# Substitutions in a minibinder against kynurenine formamidase

A loop tryptophan, followed by proline, glycine and aspartate, is the landmark of this site on kynurenine formamidase from Actinomycetes. A second loop adds two methionines, an aspartate, a serine and a lysine.

Target sequence: MVPRIGRHTGDSGARLIDISPPISESTPVWPGDTAFTRAVTSDLGDSDAVTINRITTTPHIGAHADAPAHTRIGGAPIGSVPLEPYLGEALVVDMTGVDGAACIRPVEETVERLGGHLPQRLILRTYPKYPREWDNDFAGVSPELTHWFADRGGVLIGIDGASFDPMDSKTMDGHHAASDRGVAILEGLCLDEVDEGYYELIALPLKFLDLDASPVRAVLRTLPSSLSTPTHAGEESS

Starting binder, 74 residues: GLTPADKEQIALVVRLRELVEHGNSEGDRQEAERILAELERLAAEHGPPAKQAMIANDHKQTMEDNPNLFDRPQ

Here is the predicted structure of the unmutated complex.
């Protein structure tokens, strides 16, 4: 089997940056949620014909996409969401110096510094180093940022924090802003040593018919050297 | 920020998960049922964080769907 990302590989200037944290039994989950576990059901080391495992996990594990069904009765499950948000040009914004929820100003400052192009996908780096243990104080995404971005054609926001909403949220305003505006959600990204700039995001969810989320293998593909600067200002948006 | 009631609710949900995943005795079942009753009392008085309430309800449902959950070996 030859697993590959994208169907037209062969651009020698492009590479893939894996922005998915590892998933194991030590991977943090929301306190009290279902941790990842596995059981070996057959094993080449025991002279079985194949190795097979069974896994149990919350779908909100590691890098994952939340569906509208996560926070809204009648919202679309993850198997029914449009795919286009999860594949295409994205801007990584460094927010490691921002206190509290991810907000508009750092995005505006980065866009201006890089030449004024706002793509349809934002990836927000809030951790200088991805946490190895659960962090109660993860940064969320302000609803104002989501509305601002949707007004400008945004279709996806991804973050390295555990959730768009803080742990003490009673109303889940971050998730509701995203679902109300049709902005796709990625959470739990690992953005260690990822530089600010433009990339192609690839993070398709699995087609679970009735689930509220899916783990994804999230990656950023670097742009070819002929596109090394933010010269995409004239590229089709919307 | 998290209130003292929020922190107590979180700790109870974490303990409940441990019992649902690993509990194997009548004592474990009784403790899980006590924790659910306490979570319901705290929710009525303080209103829990939204995600923690959903997680607690998931564990409650697992117990209701699996009445012999605590009879498992080991």
């Amino acid at each position: 089997m030859v697993p590959r990302i994208g169907r037209h590989t062969g651009d020698s200037g492009a590479r893939l940056i894996d922005i998915s944290p590892p998933i194991s039994e030590s991977t943090p989950v929301w306190p009290g949620d279902t941790a990842f576990t596995r059981a070996v059901t057959s094993d080449l080391g025991d002279s079985d014909a194949v190795t097979i495992n069974r896994i149990t996990t919350t779908p909100h594990i590691g890098a994952h996409a939340d569906a509208p069904a996560h926070t809204r009765i009648g919202g679309a499950p993850i198997g029914s969401v449009p795919l286009e948000p999860y594949l295409g040009e994205a801007l990584v914004v460094d927010m490691t110096g921002v206190d509290g929820a991810a907000c508009i100003r750092p995005v505006e400052e980065t866009v201006e510094r890089l030449g004024g192009h706002l793509p349809q996908r934002l990836i927000l780096r809030t951790y200088p180093k991805y946490p190895r243990e659960w962090d109660n104080d993860f940064a969320g995404v302000s609803p104002e940022l989501t509305h601002w971005f949707a007004d400008r054609g945004g279709v996806l926001i991804g973050i390295d924090g555990a959730s768009f909403d803080p742990m003490d949220s009673k109303t889940m305003d971050g998730h509701h802003a995203a679902s109300d505006r049709g902005v796709a959600i990625l959470e739990g990204l690992c953005l260690d040593e990822v530089d600010e700039g433009y990339y192609e995001l690839i993070a398709l969810p699995l087609k679970f018919l009735d689930l509220d989320a899916s783990p994804v293998r999230a990656v950023l593909r670097t742009l070819p050297s002929s596109l090394s600067t933010p010269t995409h200002a004239g590229e089709e948006s919307s | 920020g998290l209130t003292p009631a929020d922190k107590e609710q979180i700790a109870l949900v974490v303990r409940l998960r441990e019992l649902v995943e690993h509990g194997n005795s009548e004592g474990d079942r009784q403790e899980a049922e006590r924790i659910l009753a306490e979570l319901e009392r705290l929710a009525a008085e303080h209103g829990p964080p939204a995600k923690q309430a959903m997680i607690a309800n998931d564990h409650k449902q697992t117990m209701e769907d699996n009445p012999n959950l605590f009879d498992r070996p080991q």

All structures and binding changes here come from computation, and none has been checked by measurement. Each variant is built on the best design so far, the current lead, and compared with it.

## Variant 1: L2K and E21S

The binder's Leu2, in the N-terminal loop, rests against target Met167 and Asp168, while Glu21 in helix 1 has no steady partner. The pair of substitutions is predicted to weaken binding. Lys2 keeps the same neighbours and Ser21 gains none, so the contacts leave the loss unexplained.

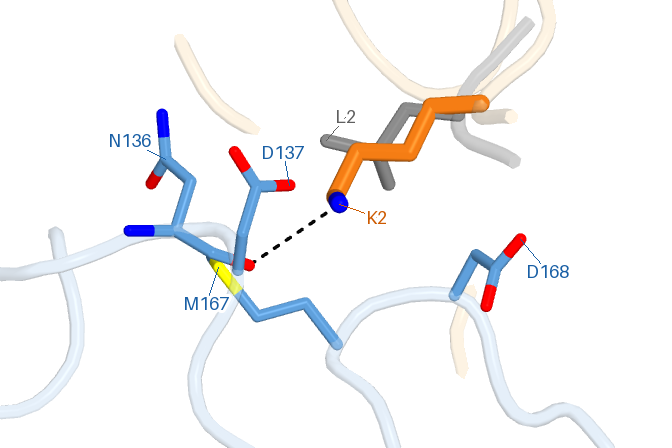
L2K beside target Met167 and Asp168, with the old side chain gray, the new one orange and target residues blue. These views use one predicted model apiece and draw its polar contacts as dashes; only those that persist from model to model count as bonds in the text.

## Variant 2: G47N

Binder Gly47, in the loop before helix 3, hydrogen-bonds through its backbone to target Lys170. With asparagine, predicted affinity falls sharply. The complex cannot be modelled reliably, perhaps because asparagine favors a different loop shape.

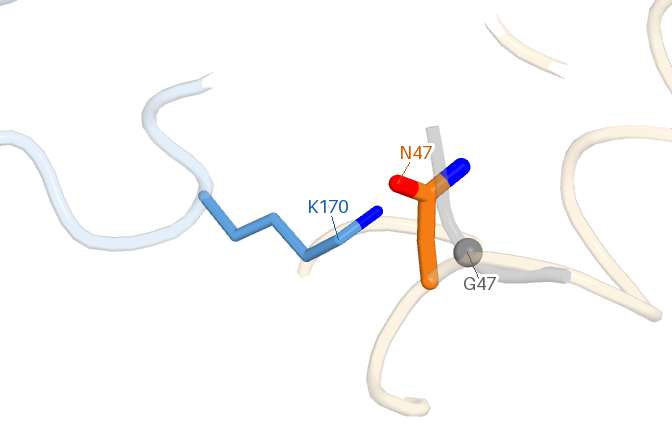
G47N laid onto the earlier design's pose, with target Lys170.

## Variant 3: D6W

Asp6, in binder helix 1, forms a salt bridge with target Lys170. Tryptophan is predicted to diminish binding. It lies against target Asp168 and Lys170, and the backbone hydrogen bond to that lysine shifts from binder Gly47 to His46. The ring probably cannot make up for the lost charge pair.

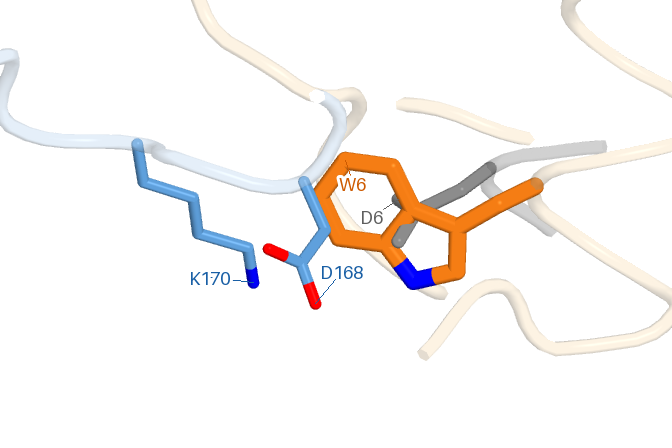
D6W with target Asp168 and Lys170.

## Variant 4: K51R and I55R

In binder helix 3, Lys51 leans on target Trp30, and Ile55 covers Trp30, Gly32 and Asp33. The double substitution is predicted to weaken binding greatly. No dependable arrangement of the complex emerges. Long, charged arginines may crowd this loop, though either could be responsible.

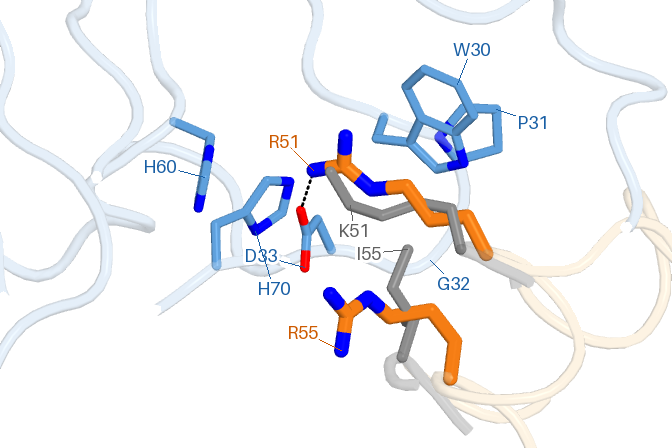
K51R and I55R around target Trp30, Pro31, Gly32 and Asp33.

## Variant 5: R17L and E21M

In binder helix 1, Arg17 touches target Gly32 and hydrogen-bonds to the backbone of Asp33, while Glu21 has no lasting contact. Predicted affinity falls steeply. The binder's placement becomes uncertain, so the cost cannot be traced to either new hydrophobic side chain.

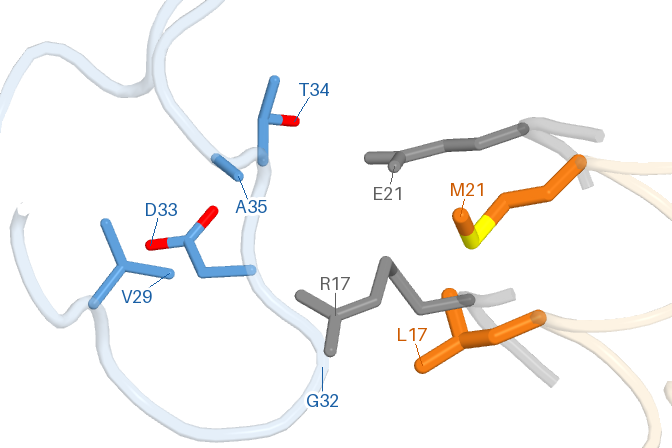
R17L and E21M near target Gly32, Asp33, Thr34 and Ala35.

## Variant 6: G47P and K51E

The binder's Gly47 offers its backbone to target Lys170, and Lys51 lies on target Trp30. Together, the substitutions are predicted to boost binding, and this becomes the current lead. Pro47 only grazes Lys170, while Glu51 stays on Trp30 despite the like charge of nearby target Asp33. Proline may stiffen the loop, or removing the lysine may help, but the effects are not separated.

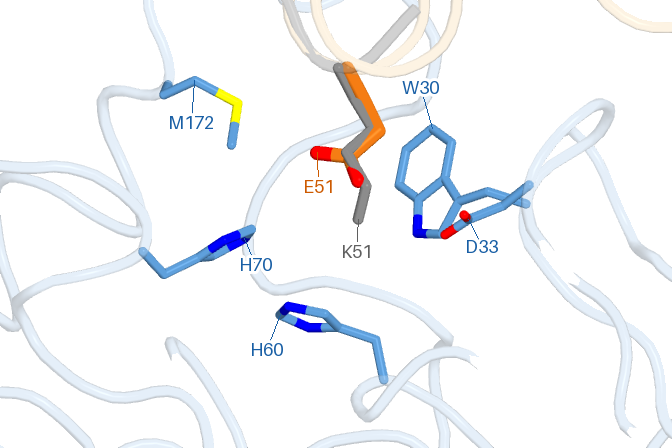
K51E among target Trp30, Asp33, His70 and Met172.

## Variant 7: P49D

Binder Pro49, just before helix 3, sits against target Asp168. With aspartate, predicted affinity falls. Asp49 nevertheless touches target Met167 and Asp168 and forms a salt bridge with Lys170, and binder Ile55 picks up target Trp30. Losing proline's rigidity may outweigh these gains.

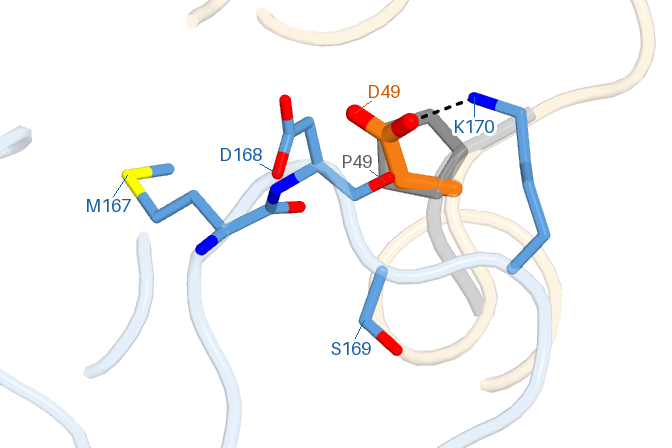
P49D beside target Met167, Asp168, Ser169 and Lys170.

## Variant 8: L2H

The binder's Leu2 contacts target Met167 and Asp168. Histidine is predicted to weaken binding. It keeps both neighbours, while binder Glu51 meets target Met172 and moves clear of Asp33. A polar ring may suit the methionine at 167 less well than leucine does.

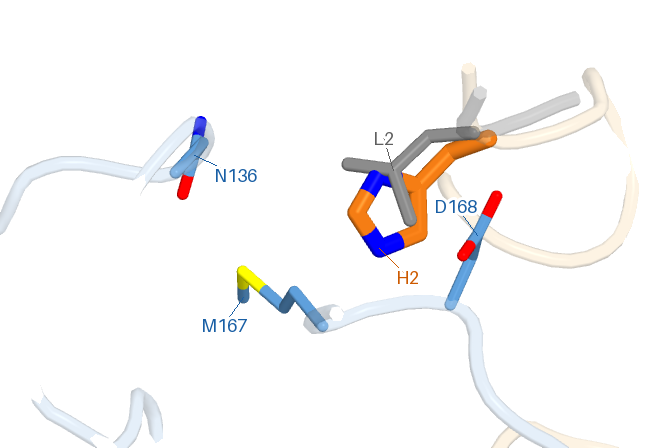
L2H with target Asn136, Met167 and Asp168.

## Variant 9: V14Y and P48Q

Val14, in binder helix 1, rests on target Pro31, and the loop residue Pro48 brushes target Lys170. This combination is predicted to diminish binding. Tyr14 stays on Pro31, Gln48 skims target Ser169 and Lys170, and binder Pro47, Pro49 and Ile55 add contacts. Tyrosine's bulk or a looser loop could account for the loss.

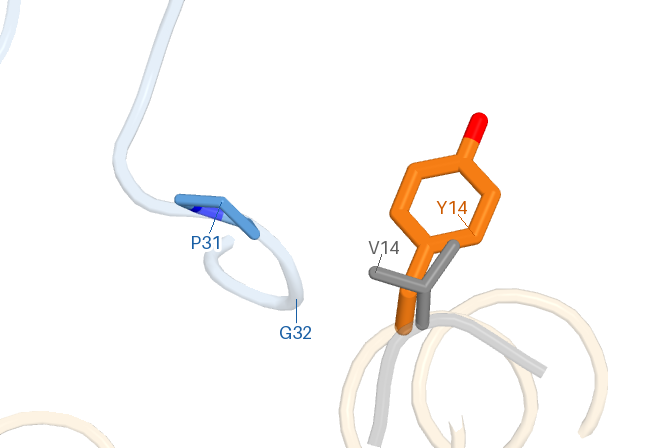
V14Y next to target Pro31 and Gly32.

## Variant 10: Q52F

Gln52, in binder helix 3, hydrogen-bonds to the backbone of target Pro31. With phenylalanine, predicted affinity rises, and the current lead takes on Q52F. The ring nestles against target Trp30, Pro31 and Met167, bridging the two loops. Covering this nonpolar patch is probably worth more than the hydrogen bond.

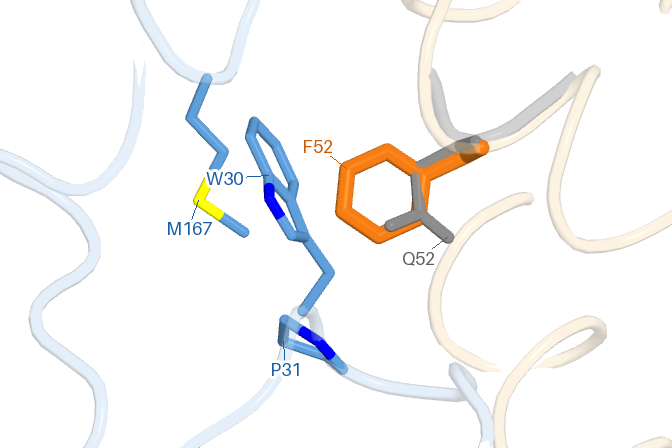
Q52F with target Trp30, Pro31 and Met167.

## Variant 11: E21F and I55H

In the current lead, binder Glu21 lightly touches target Thr34 and Ala35, and Ile55 lies over target Gly32 and Asp33. The pair is predicted to diminish binding severely. Phe21 settles on Thr34, while His55 meets target Trp30 and Asp33 but leaves Gly32. A poorer fit over the glycine may contribute, though neither substitution is tested alone.

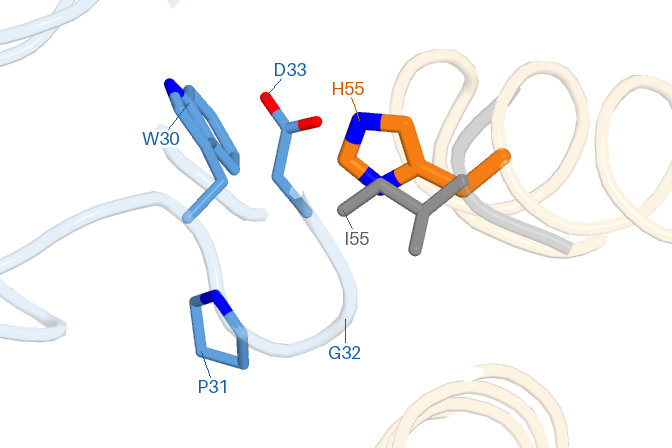
I55H beside target Trp30, Pro31, Gly32 and Asp33.

## Variant 12: F52G

The binder's Phe52 spans target Trp30, Pro31 and Met167. Predicted affinity falls dramatically with glycine. Only a faint contact with Trp30 remains at this position, although binder Ile10 now reaches Met167. The loss supports a central role for the ring, and glycine may also destabilize helix 3.

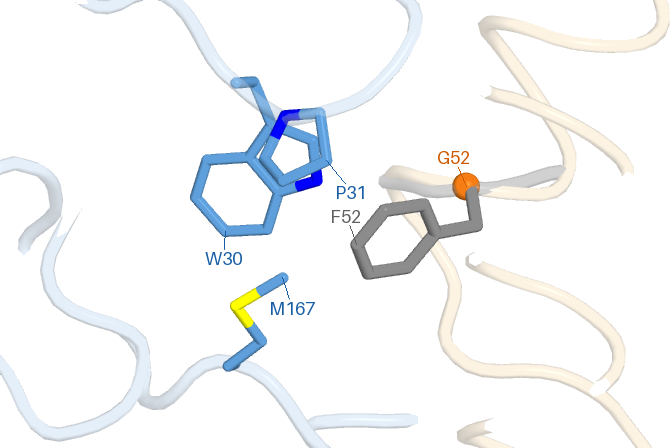
F52G with target Trp30, Pro31 and Met167.

## Variant 13: R17G

Binder Arg17 now just leans on target Gly32, without its earlier hydrogen bond. Glycine is predicted to strengthen binding, so R17G joins the current lead. Gly17 hardly reaches Gly32, and no new contact explains the gain. Removing bulk may let the target loop settle more comfortably, which would also fit the poor result when leucine was tried here alongside E21M.

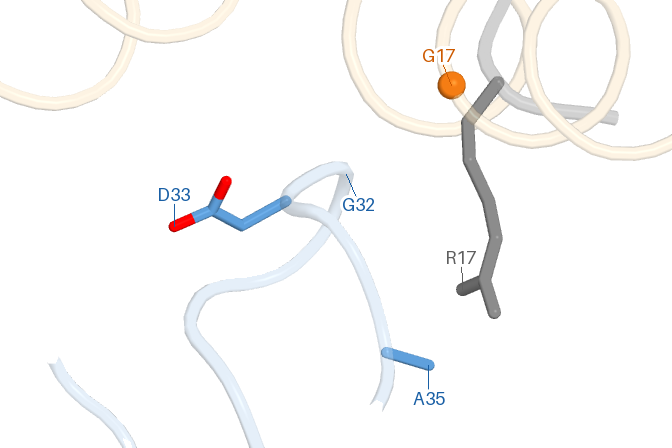
R17G near target Gly32, Asp33 and Ala35.

## Variant 14: E51Q

The binder's Glu51 lies against target Trp30, close to the negative charge of Asp33. Glutamine leaves predicted affinity essentially unchanged and is not carried forward. It keeps the tryptophan contact and removes the like-charge pairing, suggesting that the negative charge at 51 matters little overall.

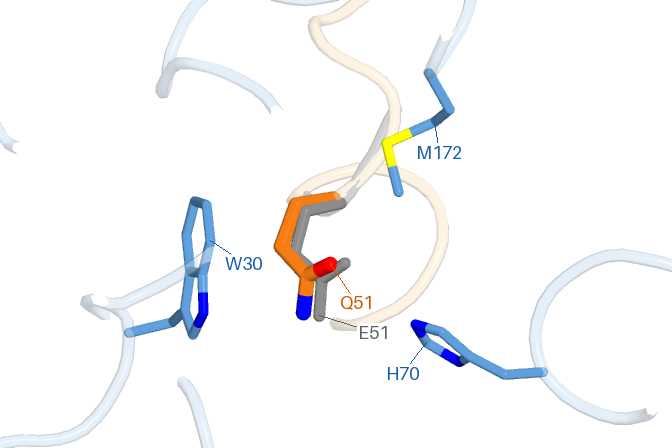
E51Q among target Trp30, His70 and Met172.

## Variant 15: I55L

Binder Ile55 covers target Trp30, Gly32 and Asp33 in the current lead. Its isomer leucine is predicted to weaken binding. Leu55 retains only Asp33, and binder Asp58 moving away from that like charge does not rescue the variant. Shape seems to count here, with isoleucine's branch near the backbone fitting the loop better.

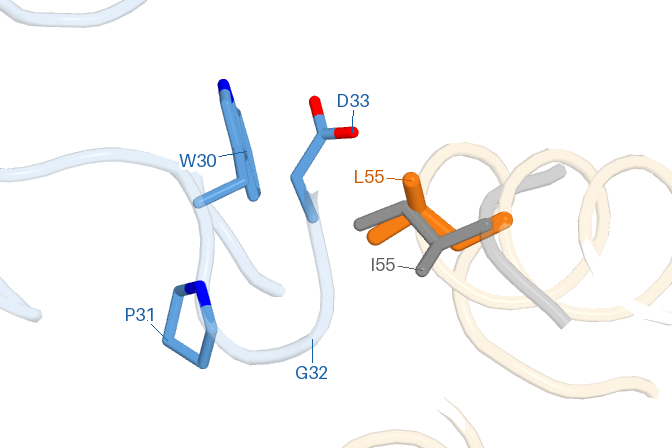
I55L against target Trp30, Pro31, Gly32 and Asp33.

## Variant 16: L2F

The binder's Leu2 now touches only target Asp168. With phenylalanine, predicted affinity holds about level, and the current lead keeps leucine. Phe2 also reaches target Met167, to no clear benefit. Given the histidine and lysine variants, nonpolar character may matter more here than exact shape.

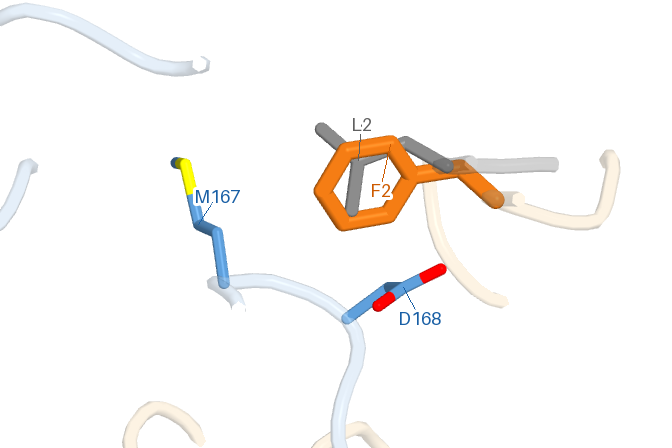
L2F beside target Met167 and Asp168.

## Variant 17: P49K

Binder Pro49 rests on target Asp168. Lysine is predicted to diminish binding greatly. Lys49 keeps that contact but presses its positive charge toward target Lys170, which loses its salt bridge with binder Asp6 and its hydrogen bond to the Pro47 backbone. Repulsion probably adds to the cost of removing proline, which would explain why lysine fares worse than aspartate did.

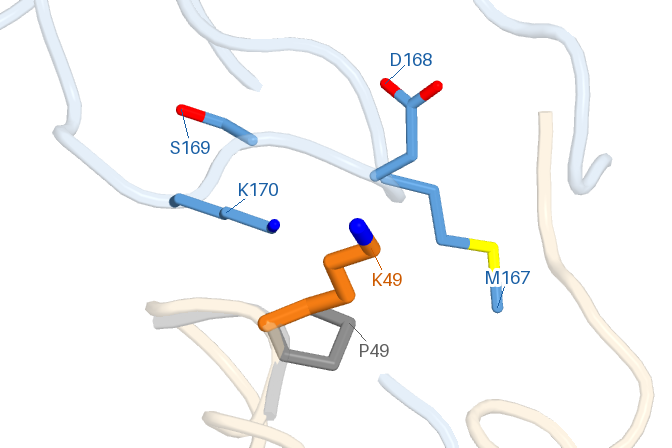
P49K with target Met167, Asp168, Ser169 and Lys170.

## The final design

The best design overall is variant 13, carrying R17G, G47P, K51E and Q52F. It is predicted to bind far more strongly than the starting binder, with a confidently modelled interface.

Final sequence: GLTPADKEQIALVVRLGELVEHGNSEGDRQEAERILAELERLAAEHPPPAEFAMIANDHKQTMEDNPNLFDRPQ

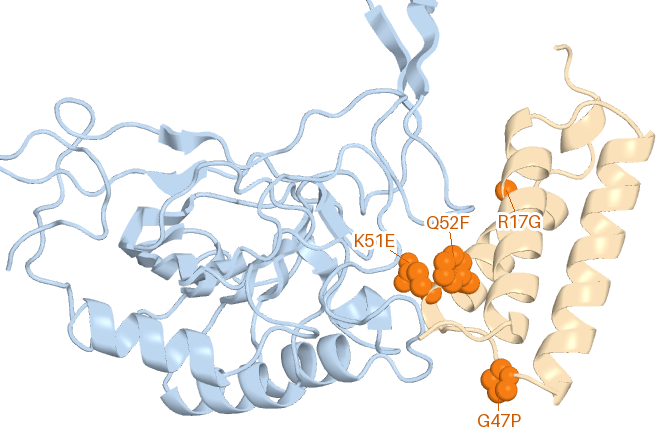
The final complex, with the target pale blue, the binder pale orange and the side chains that differ from the start shown as orange spheres.

## What this target wants from a binder

The predictions favor an aromatic ring at binder position 52, covering target Trp30, Pro31 and Met167. Isoleucine is preferred at 55, over target Trp30, Gly32 and Asp33, where even leucine loses ground. Position 51 accepts glutamate or glutamine against the tryptophan, and glycine is favored over arginine at 17.

On the other loop, the models favor keeping target Lys170 supplied with partners: a salt bridge from binder Asp6 and hydrogen bonds from His46 and the Pro47 backbone. Proline suits position 49, and leucine or phenylalanine suits position 2, both next to target Asp168. The binder's Gly1, Ala50 and His59 also hydrogen-bond to target Asp168, Ser169 and Gly32 respectively, but were never varied.

The predictions argue against a positive charge beside target Lys170, loss of the ring at binder position 52, asparagine at 47, and arginines at both 51 and 55. Larger residues at 14 and 21 appear only in unfavorable double substitutions, so their individual effects remain open. Added contacts alone are a poor guide, since several variants gain them while predicted affinity falls.